# Fitting a nanobody to a helical face of YodB

An aspartate sits in the middle of this binding site, a negative charge flanked along its helix by a leucine and a valine. It belongs to our target, the HTH-type transcriptional regulator YodB from Comamonadaceae.

Target sequence: MDRTAENPAAPAGIDTPVPKHASECPVEEWLAFLGHRWNALILWHLQTGPKRHGELVGCLAGITPKVLTERLDGLEQRGLVSRELLASFPRGVLYTLSARGRSLVLVLDQLEVWAKTGVAHERTN

Starting nanobody: QLQLVESGGGLVQAGGSMRLSCAASRNIRNYLVGWHRQAPGKQRELVAKILLGTPVYADSVKGRFTISRDNTKNTVYLQMNSLKVEDTAVYYCAALDVIEGEWYWGQGTQVTVSS

Every structure here, and every gain or loss in binding, comes from computation and has not been checked by experiment. Numbering runs sequentially along each chain, with no antibody scheme.

In the starting model, that aspartate, Asp109, forms a salt bridge with binder Lys49 and touches binder Leu32, Leu96 and Trp103. These come from the nanobody's variable loops, CDR1 to CDR3. Its framework also takes part, reaching target residues that include Thr48, Ala99 and Leu106. Each trial edits the best design so far, called the template, and is compared with it.

## CDR3 and the helix around target Gln110

Q: What happens when binder Leu96 to Phe is paired with Trp103 to Glu, both in CDR3?

A: The variant is a poorer predicted binder. In the template, both residues lie against target Asp109 and Gln110, and Trp103 also hydrogen-bonds to the backbone of target Leu106. The variant cannot be placed reliably, so its contacts are unknown.

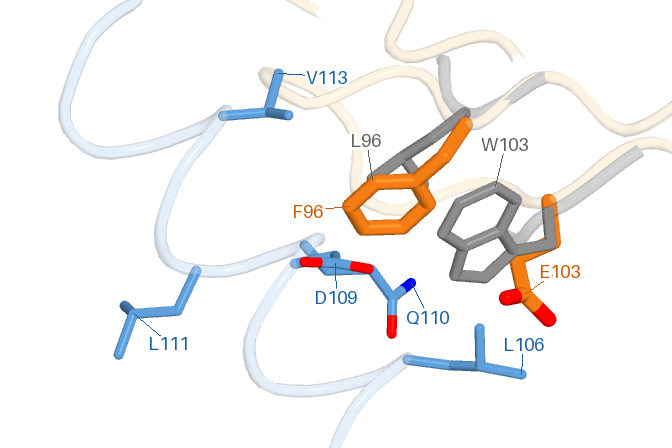
Leu96 to Phe and Trp103 to Glu laid onto the template's pose, with old side chains gray, new ones orange, and target residues including Leu106, Asp109 and Gln110 blue. Dashes in these pictures mark polar contacts in a single prediction; the text follows the consensus of the predictions, so the two can differ.

Q: And if Trp103 to Glu comes with Gly101 to Leu, in the same loop?

A: This pair ranks far lower. Binder Gly101 hydrogen-bonds to target Gln110 through its backbone, which leucine could in principle still do. No dependable pose emerges, but glutamate at 103 would plausibly put one negative charge beside another, target Asp109.

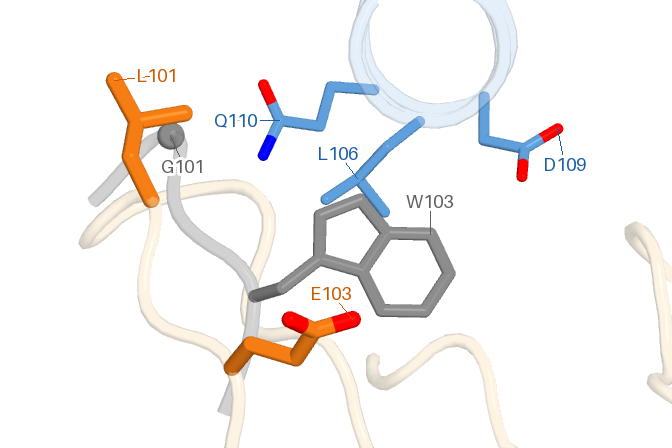
Gly101 to Leu and Trp103 to Glu, with target Leu106, Asp109 and Gln110.

Q: How does Val56 to Phe in CDR2 fare with Ile99 to Glu in CDR3?

A: The calculation strongly disfavors it. Binder Val56 only grazes target Trp44 and Thr48, while binder Ile99 rests on target Arg123. A phenyl ring may be too bulky at 56, though without a trustworthy model of the variant that remains a guess.

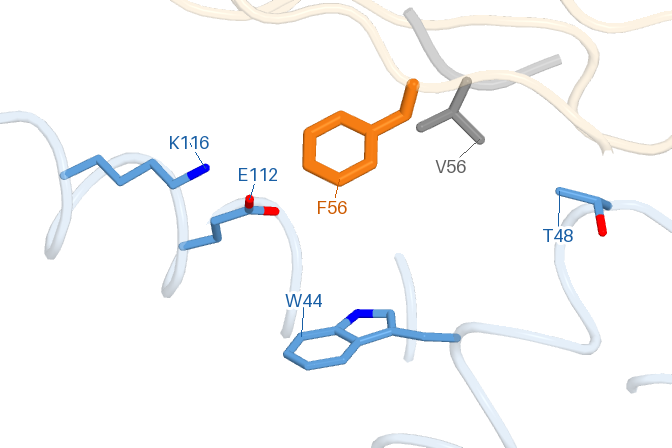
Val56 to Phe, with target Trp44, Thr48, Glu112 and Lys116.

Q: What does Gly101 to Phe do alone?

A: It is predicted to be beneficial, and Phe101 joins the template. The backbone hydrogen bond to target Gln110 survives, and the ring now lies on target Val113 and Trp114. Covering this hydrophobic patch, which glycine has no side chain to reach, probably explains the gain. Elsewhere, binder Val56 settles against target Trp44.

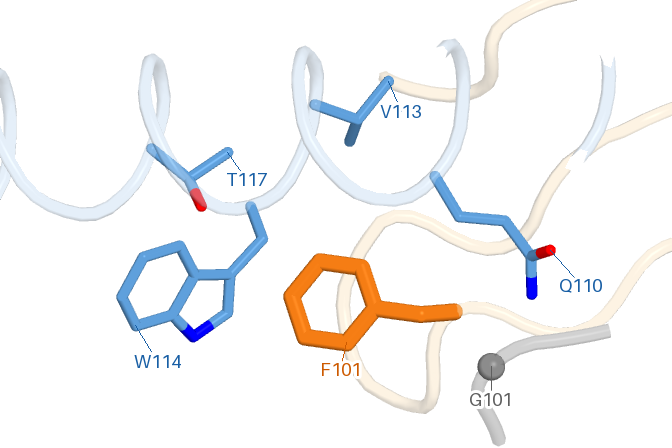
Gly101 to Phe, with target Gln110, Val113, Trp114 and Thr117.

## The surroundings of target Asp109

Q: What about Leu32 to His in CDR1, together with Trp103 to Met?

A: The result is a much poorer predicted binder, with no convincing pose. Binder Leu32 touches target Asp109 and Val113, and histidine is more polar. Methionine keeps 103 hydrophobic but lacks tryptophan's broad ring and hydrogen-bond donor. Either edit could be responsible.

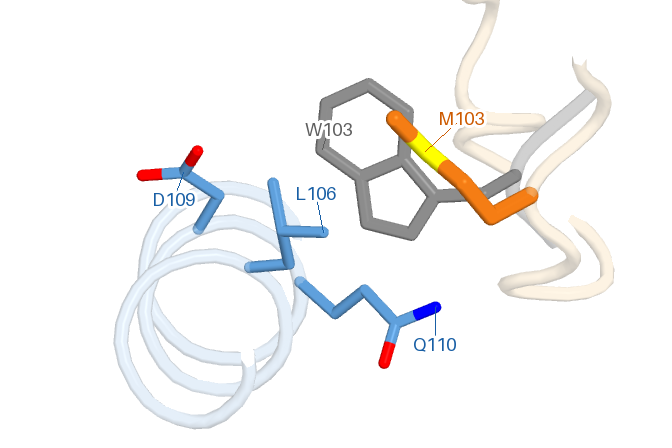
Trp103 to Met, with target Leu106, Asp109 and Gln110.

Q: What follows from Leu96 to Trp plus Trp103 to Glu?

A: The combination is predicted to be very harmful. Trp96 reaches target Leu106 and hydrogen-bonds to Gln110, but gives up leucine's contacts with Asp109 and Val113, and Glu103 finds no lasting partner. The binder shifts, and its Phe101 loses both target Trp114 and the backbone hydrogen bond. A tryptophan at 96 apparently cannot make up for the edit at 103.

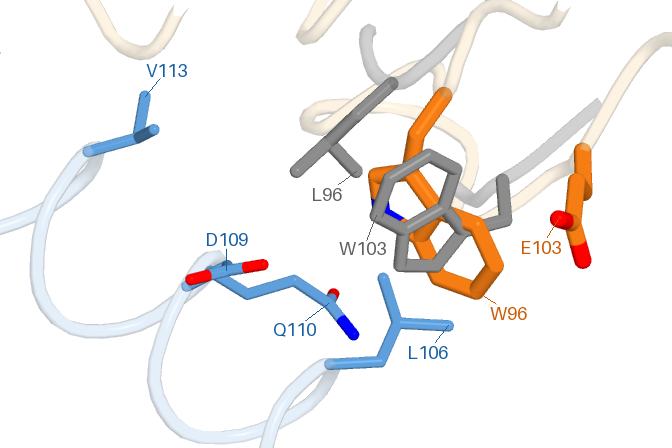
Leu96 to Trp and Trp103 to Glu, with target Leu106, Asp109, Gln110 and Val113.

Q: Where do Lys49 to Thr in CDR2 and Val98 to Lys in CDR3 leave the design?

A: It ranks far lower and has no reliable placement. Binder Lys49 hydrogen-bonds to target Gln47 and pairs with Asp109, a salt bridge that short, neutral threonine cannot make. Binder Val98 touches target Val113, a nonpolar spot that probably suits lysine poorly.

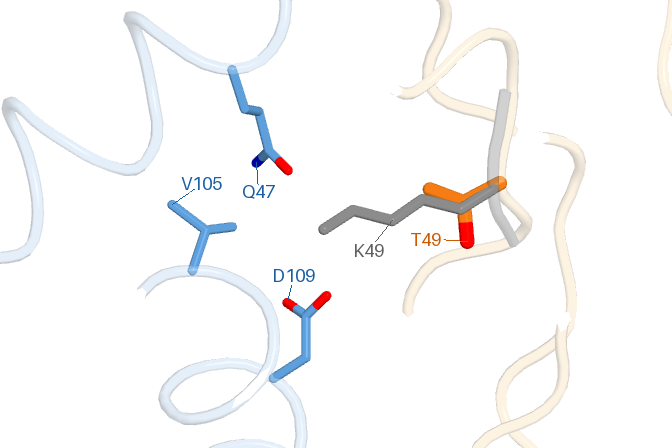
Lys49 to Thr laid onto the template's pose, with target Gln47, Val105 and Asp109.

Q: How does the template respond to Phe101 to Val with Trp103 to Glu?

A: The pair is strongly disfavored by the calculation. It removes the rings that cover target Trp114 and Leu106. Valine is hydrophobic but may be too short to stand in for phenylalanine, although the modelled complex is too uncertain to show this.

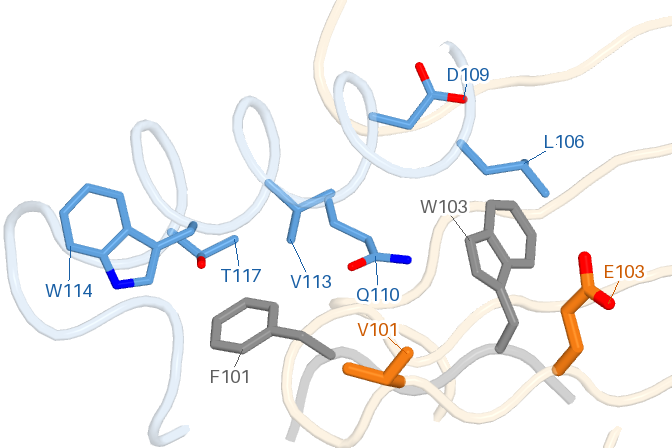
Phe101 to Val and Trp103 to Glu, with target Leu106, Asp109, Val113 and Trp114.

Q: What is the effect of Leu51 to Ile in CDR2 alongside Leu96 to Gln?

A: It is predicted to be highly deleterious. Leu51 only brushes target Val113 and Lys116, whereas Ile51 meets Asp109. Gln96 gains a hydrogen bond to target Gln110 but leaves Asp109 and Val113. The pose moves, and binder Phe101 and Trp103 both lose their hydrogen bonds, so the new polar contact looks like a poor trade.

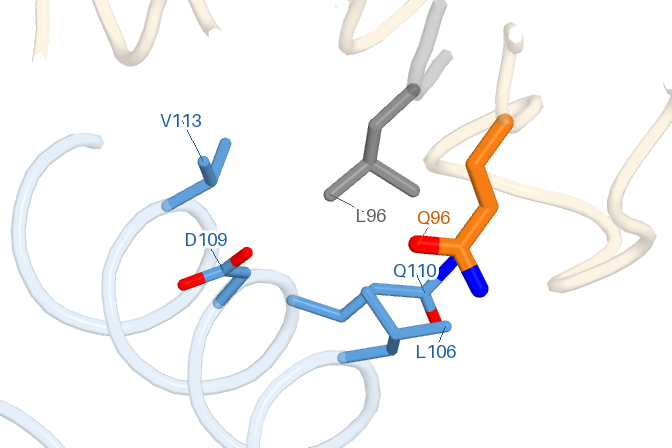
Leu96 to Gln, with target Leu106, Asp109, Gln110 and Val113.

Q: What comes of Leu32 to Phe with Ile99 to Glu?

A: This is a better predicted binder, and both edits enter the template. Phe32 keeps leucine's contact with target Val113 but not with Asp109. Binder Leu51 now meets target Asp109, and binder Leu52 reaches target Glu112 and Lys116. Position 99 holds no stable contact before or after this edit, so Phe32 is the likelier contributor, but the trial does not separate them.

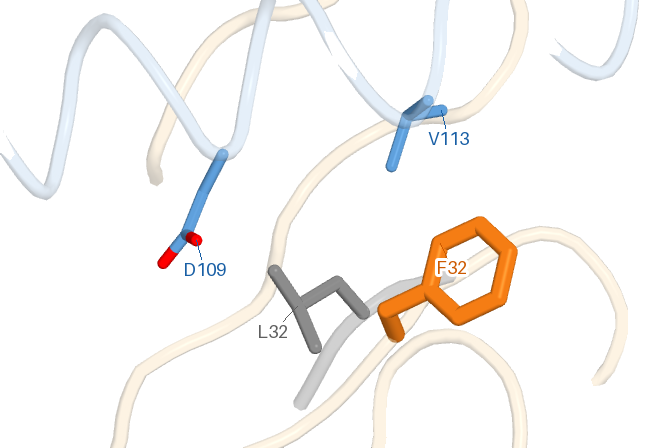
Leu32 to Phe, with target Asp109 and Val113.

## The stretch from target Leu106 to Trp114

Q: What does Trp103 to Ala do by itself?

A: It ranks far lower. Alanine loses the hydrogen bond to the backbone of target Leu106 and the packing against Leu106, Asp109 and Gln110. The binder changes position, and even its framework Gln43 leaves target Ala99. Because this edit stands alone, it is good evidence that Trp103 anchors the modelled pose.

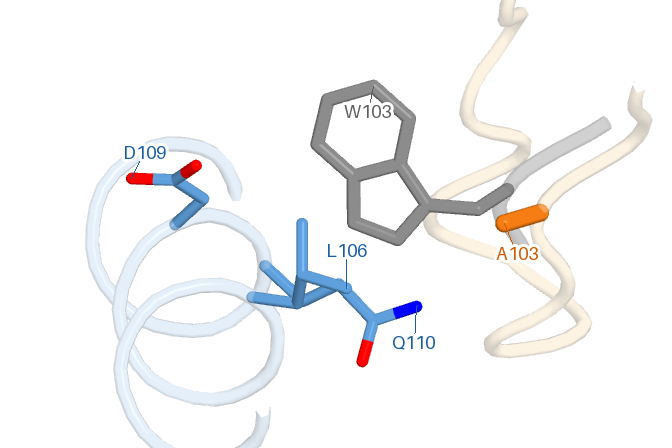
Trp103 to Ala, with target Leu106, Asp109 and Gln110.

Q: And Trp103 to Tyr, combined with Leu51 to Gln?

A: The calculation disfavors this variant. Tyr103 covers the same target residues as tryptophan, but hydrogen-bonds to Asp109 instead of the Leu106 backbone. Gln51 only skims target Asp109 and Glu112, where leucine sat against Asp109. Keeping an aromatic ring may be why the setback is milder than with alanine.

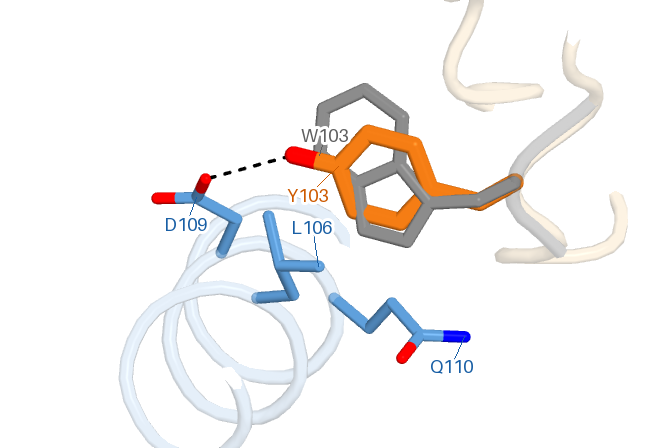
Trp103 to Tyr, with target Leu106, Asp109 and Gln110.

Q: How do Val56 to Ala and Phe101 to Trp work out?

A: Together they give a much poorer predicted binder. Trp101 reproduces phenylalanine's contacts, while Ala56 no longer holds on to target Trp44. Binder Leu52, Leu96 and Val98 also lose packing along the helix. The smaller side chain at 56, the larger ring at 101, or both may loosen the fit.

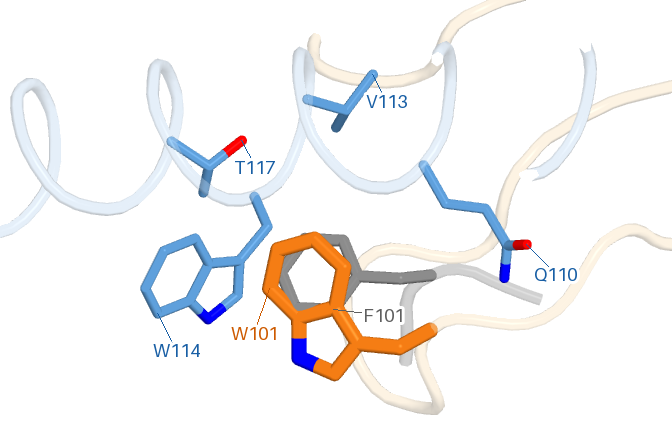
Phe101 to Trp, with target Gln110, Val113, Trp114 and Thr117.

Q: What if Phe32 to Leu accompanies Trp103 to Glu?

A: The edits are predicted to be very harmful. In a displaced pose, Leu32 touches target Asp109 instead of Val113, and Glu103 hardly reaches target Leu106. As with alanine at 103, binder Gln43 leaves target Ala99, which suggests that losing tryptophan accounts for much of the drop.

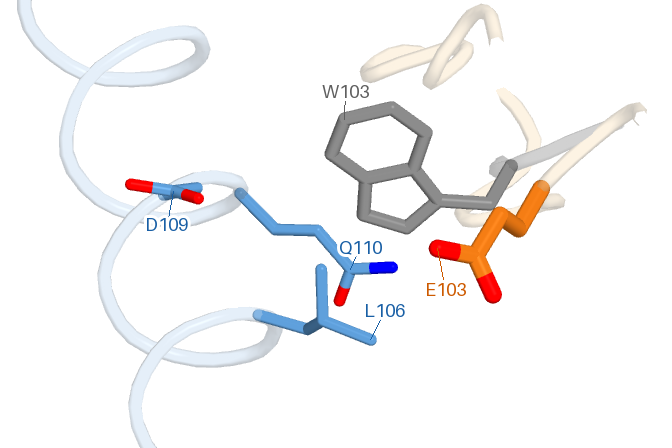
Trp103 to Glu, with target Leu106, Asp109 and Gln110.

## CDR2 and its side of the helix

Q: What do Leu51 to Tyr and Pro55 to Ile, both in CDR2, bring?

A: The variant ranks higher and becomes the template. Where leucine touched target Asp109, Tyr51 spreads over Glu112, Val113 and Lys116, taking over the charged pair from binder Leu52. Binder Phe32 also picks up target Asp109. A ring with a polar tip plausibly suits this mixed surface. Position 55 makes no consistent contact either way, but replacing proline could alter the loop, so credit stays with the pair.

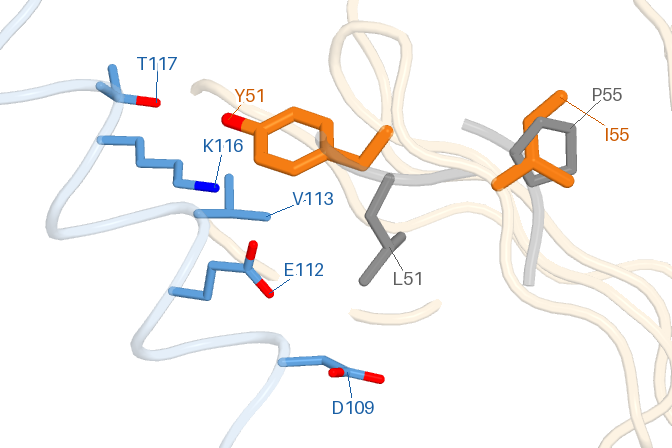
Leu51 to Tyr and Pro55 to Ile, with target Asp109, Glu112, Val113 and Lys116.

Q: How does Lys49 to Ala fare with Asp97 to Leu in CDR3?

A: The pair is predicted to be strongly deleterious, and no clear pose is found. Binder Asp97 only just reaches target Val113, whereas Lys49 bonds to target Gln47 and Asp109. Losing those polar links is the simpler explanation, though it is not isolated here.

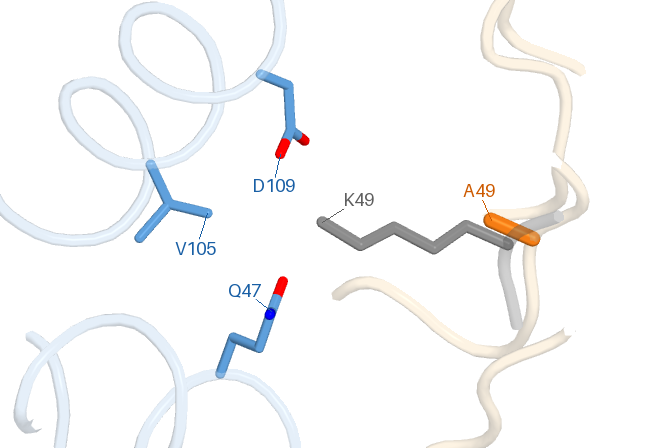
Lys49 to Ala laid onto the template's pose, with target Gln47, Val105 and Asp109.

Q: What about Tyr51 to Val with Phe101 to Thr?

A: This is a far poorer predicted binder. In the template, both rings touch target Val113, with Tyr51 extending to target Lys116 and Phe101 to target Trp114. Short, branched side chains probably cannot span that surface, but there is no credible pose to inspect.

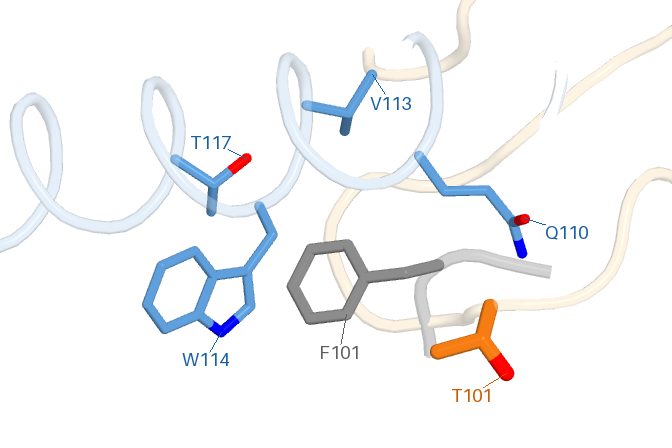
Phe101 to Thr laid onto the template's pose, with target Gln110, Val113, Trp114 and Thr117.

Q: What happens with Tyr51 to Leu and Trp103 to Glu?

A: The calculation heavily disfavors the variant and leaves its placement uncertain. The edits remove rings from target Val113 and Leu106. Since earlier templates hold a pose with Leu51, the edit at 103 is the likelier cause.

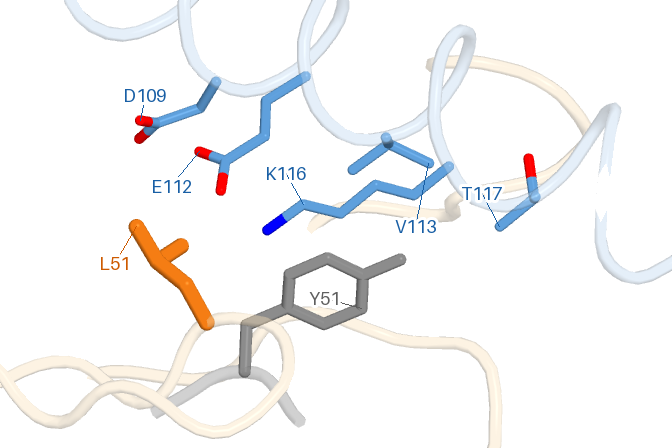
Tyr51 to Leu, with target Asp109, Glu112, Val113 and Lys116.

## The whole interface

The best design carries Leu32 to Phe, Leu51 to Tyr, Pro55 to Ile, Ile99 to Glu and Gly101 to Phe. It is a far better predicted binder than the start, and its interface is modelled with confidence.

Final nanobody: QLQLVESGGGLVQAGGSMRLSCAASRNIRNYFVGWHRQAPGKQRELVAKIYLGTIVYADSVKGRFTISRDNTKNTVYLQMNSLKVEDTAVYYCAALDVEEFEWYWGQGTQVTVSS

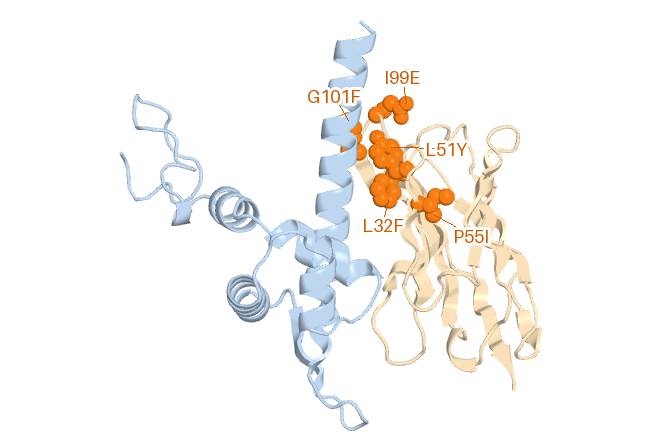
The final complex, with the target pale blue, the binder pale orange, and side chains that differ from the start as orange spheres.

The predictions favor a binder that covers YodB's helix with aromatic side chains. The clearest cases, each backed by a lone edit, are binder Trp103, which packs against target Leu106 and bonds to its backbone, and binder Phe101, which covers target Val113 and Trp114. Binder Phe32 and Tyr51 add rings around target Val113, although each arrives with a second edit. Nonpolar Leu96 and Val98 complete that cluster.

The favored designs also keep their polar links: binder Lys49 to target Gln47 and Asp109, and framework Asp59 to target Thr48 and Lys51. Asp59 is never edited, nor are the framework contacts Gln43, Leu46 and Trp105, so their support is structural only.

Above all, the predictions argue against replacing Trp103, especially with a small or acidic residue. With less certainty, since the edits come in pairs, they also disfavor removing the positive charge at binder position 49, resizing Val56, or swapping Leu96 for something bulkier or more polar. Size alone is a poor guide: the favored rings extend the packing around target Val113 while the Trp103 anchor and the Lys49 salt bridge stay in place.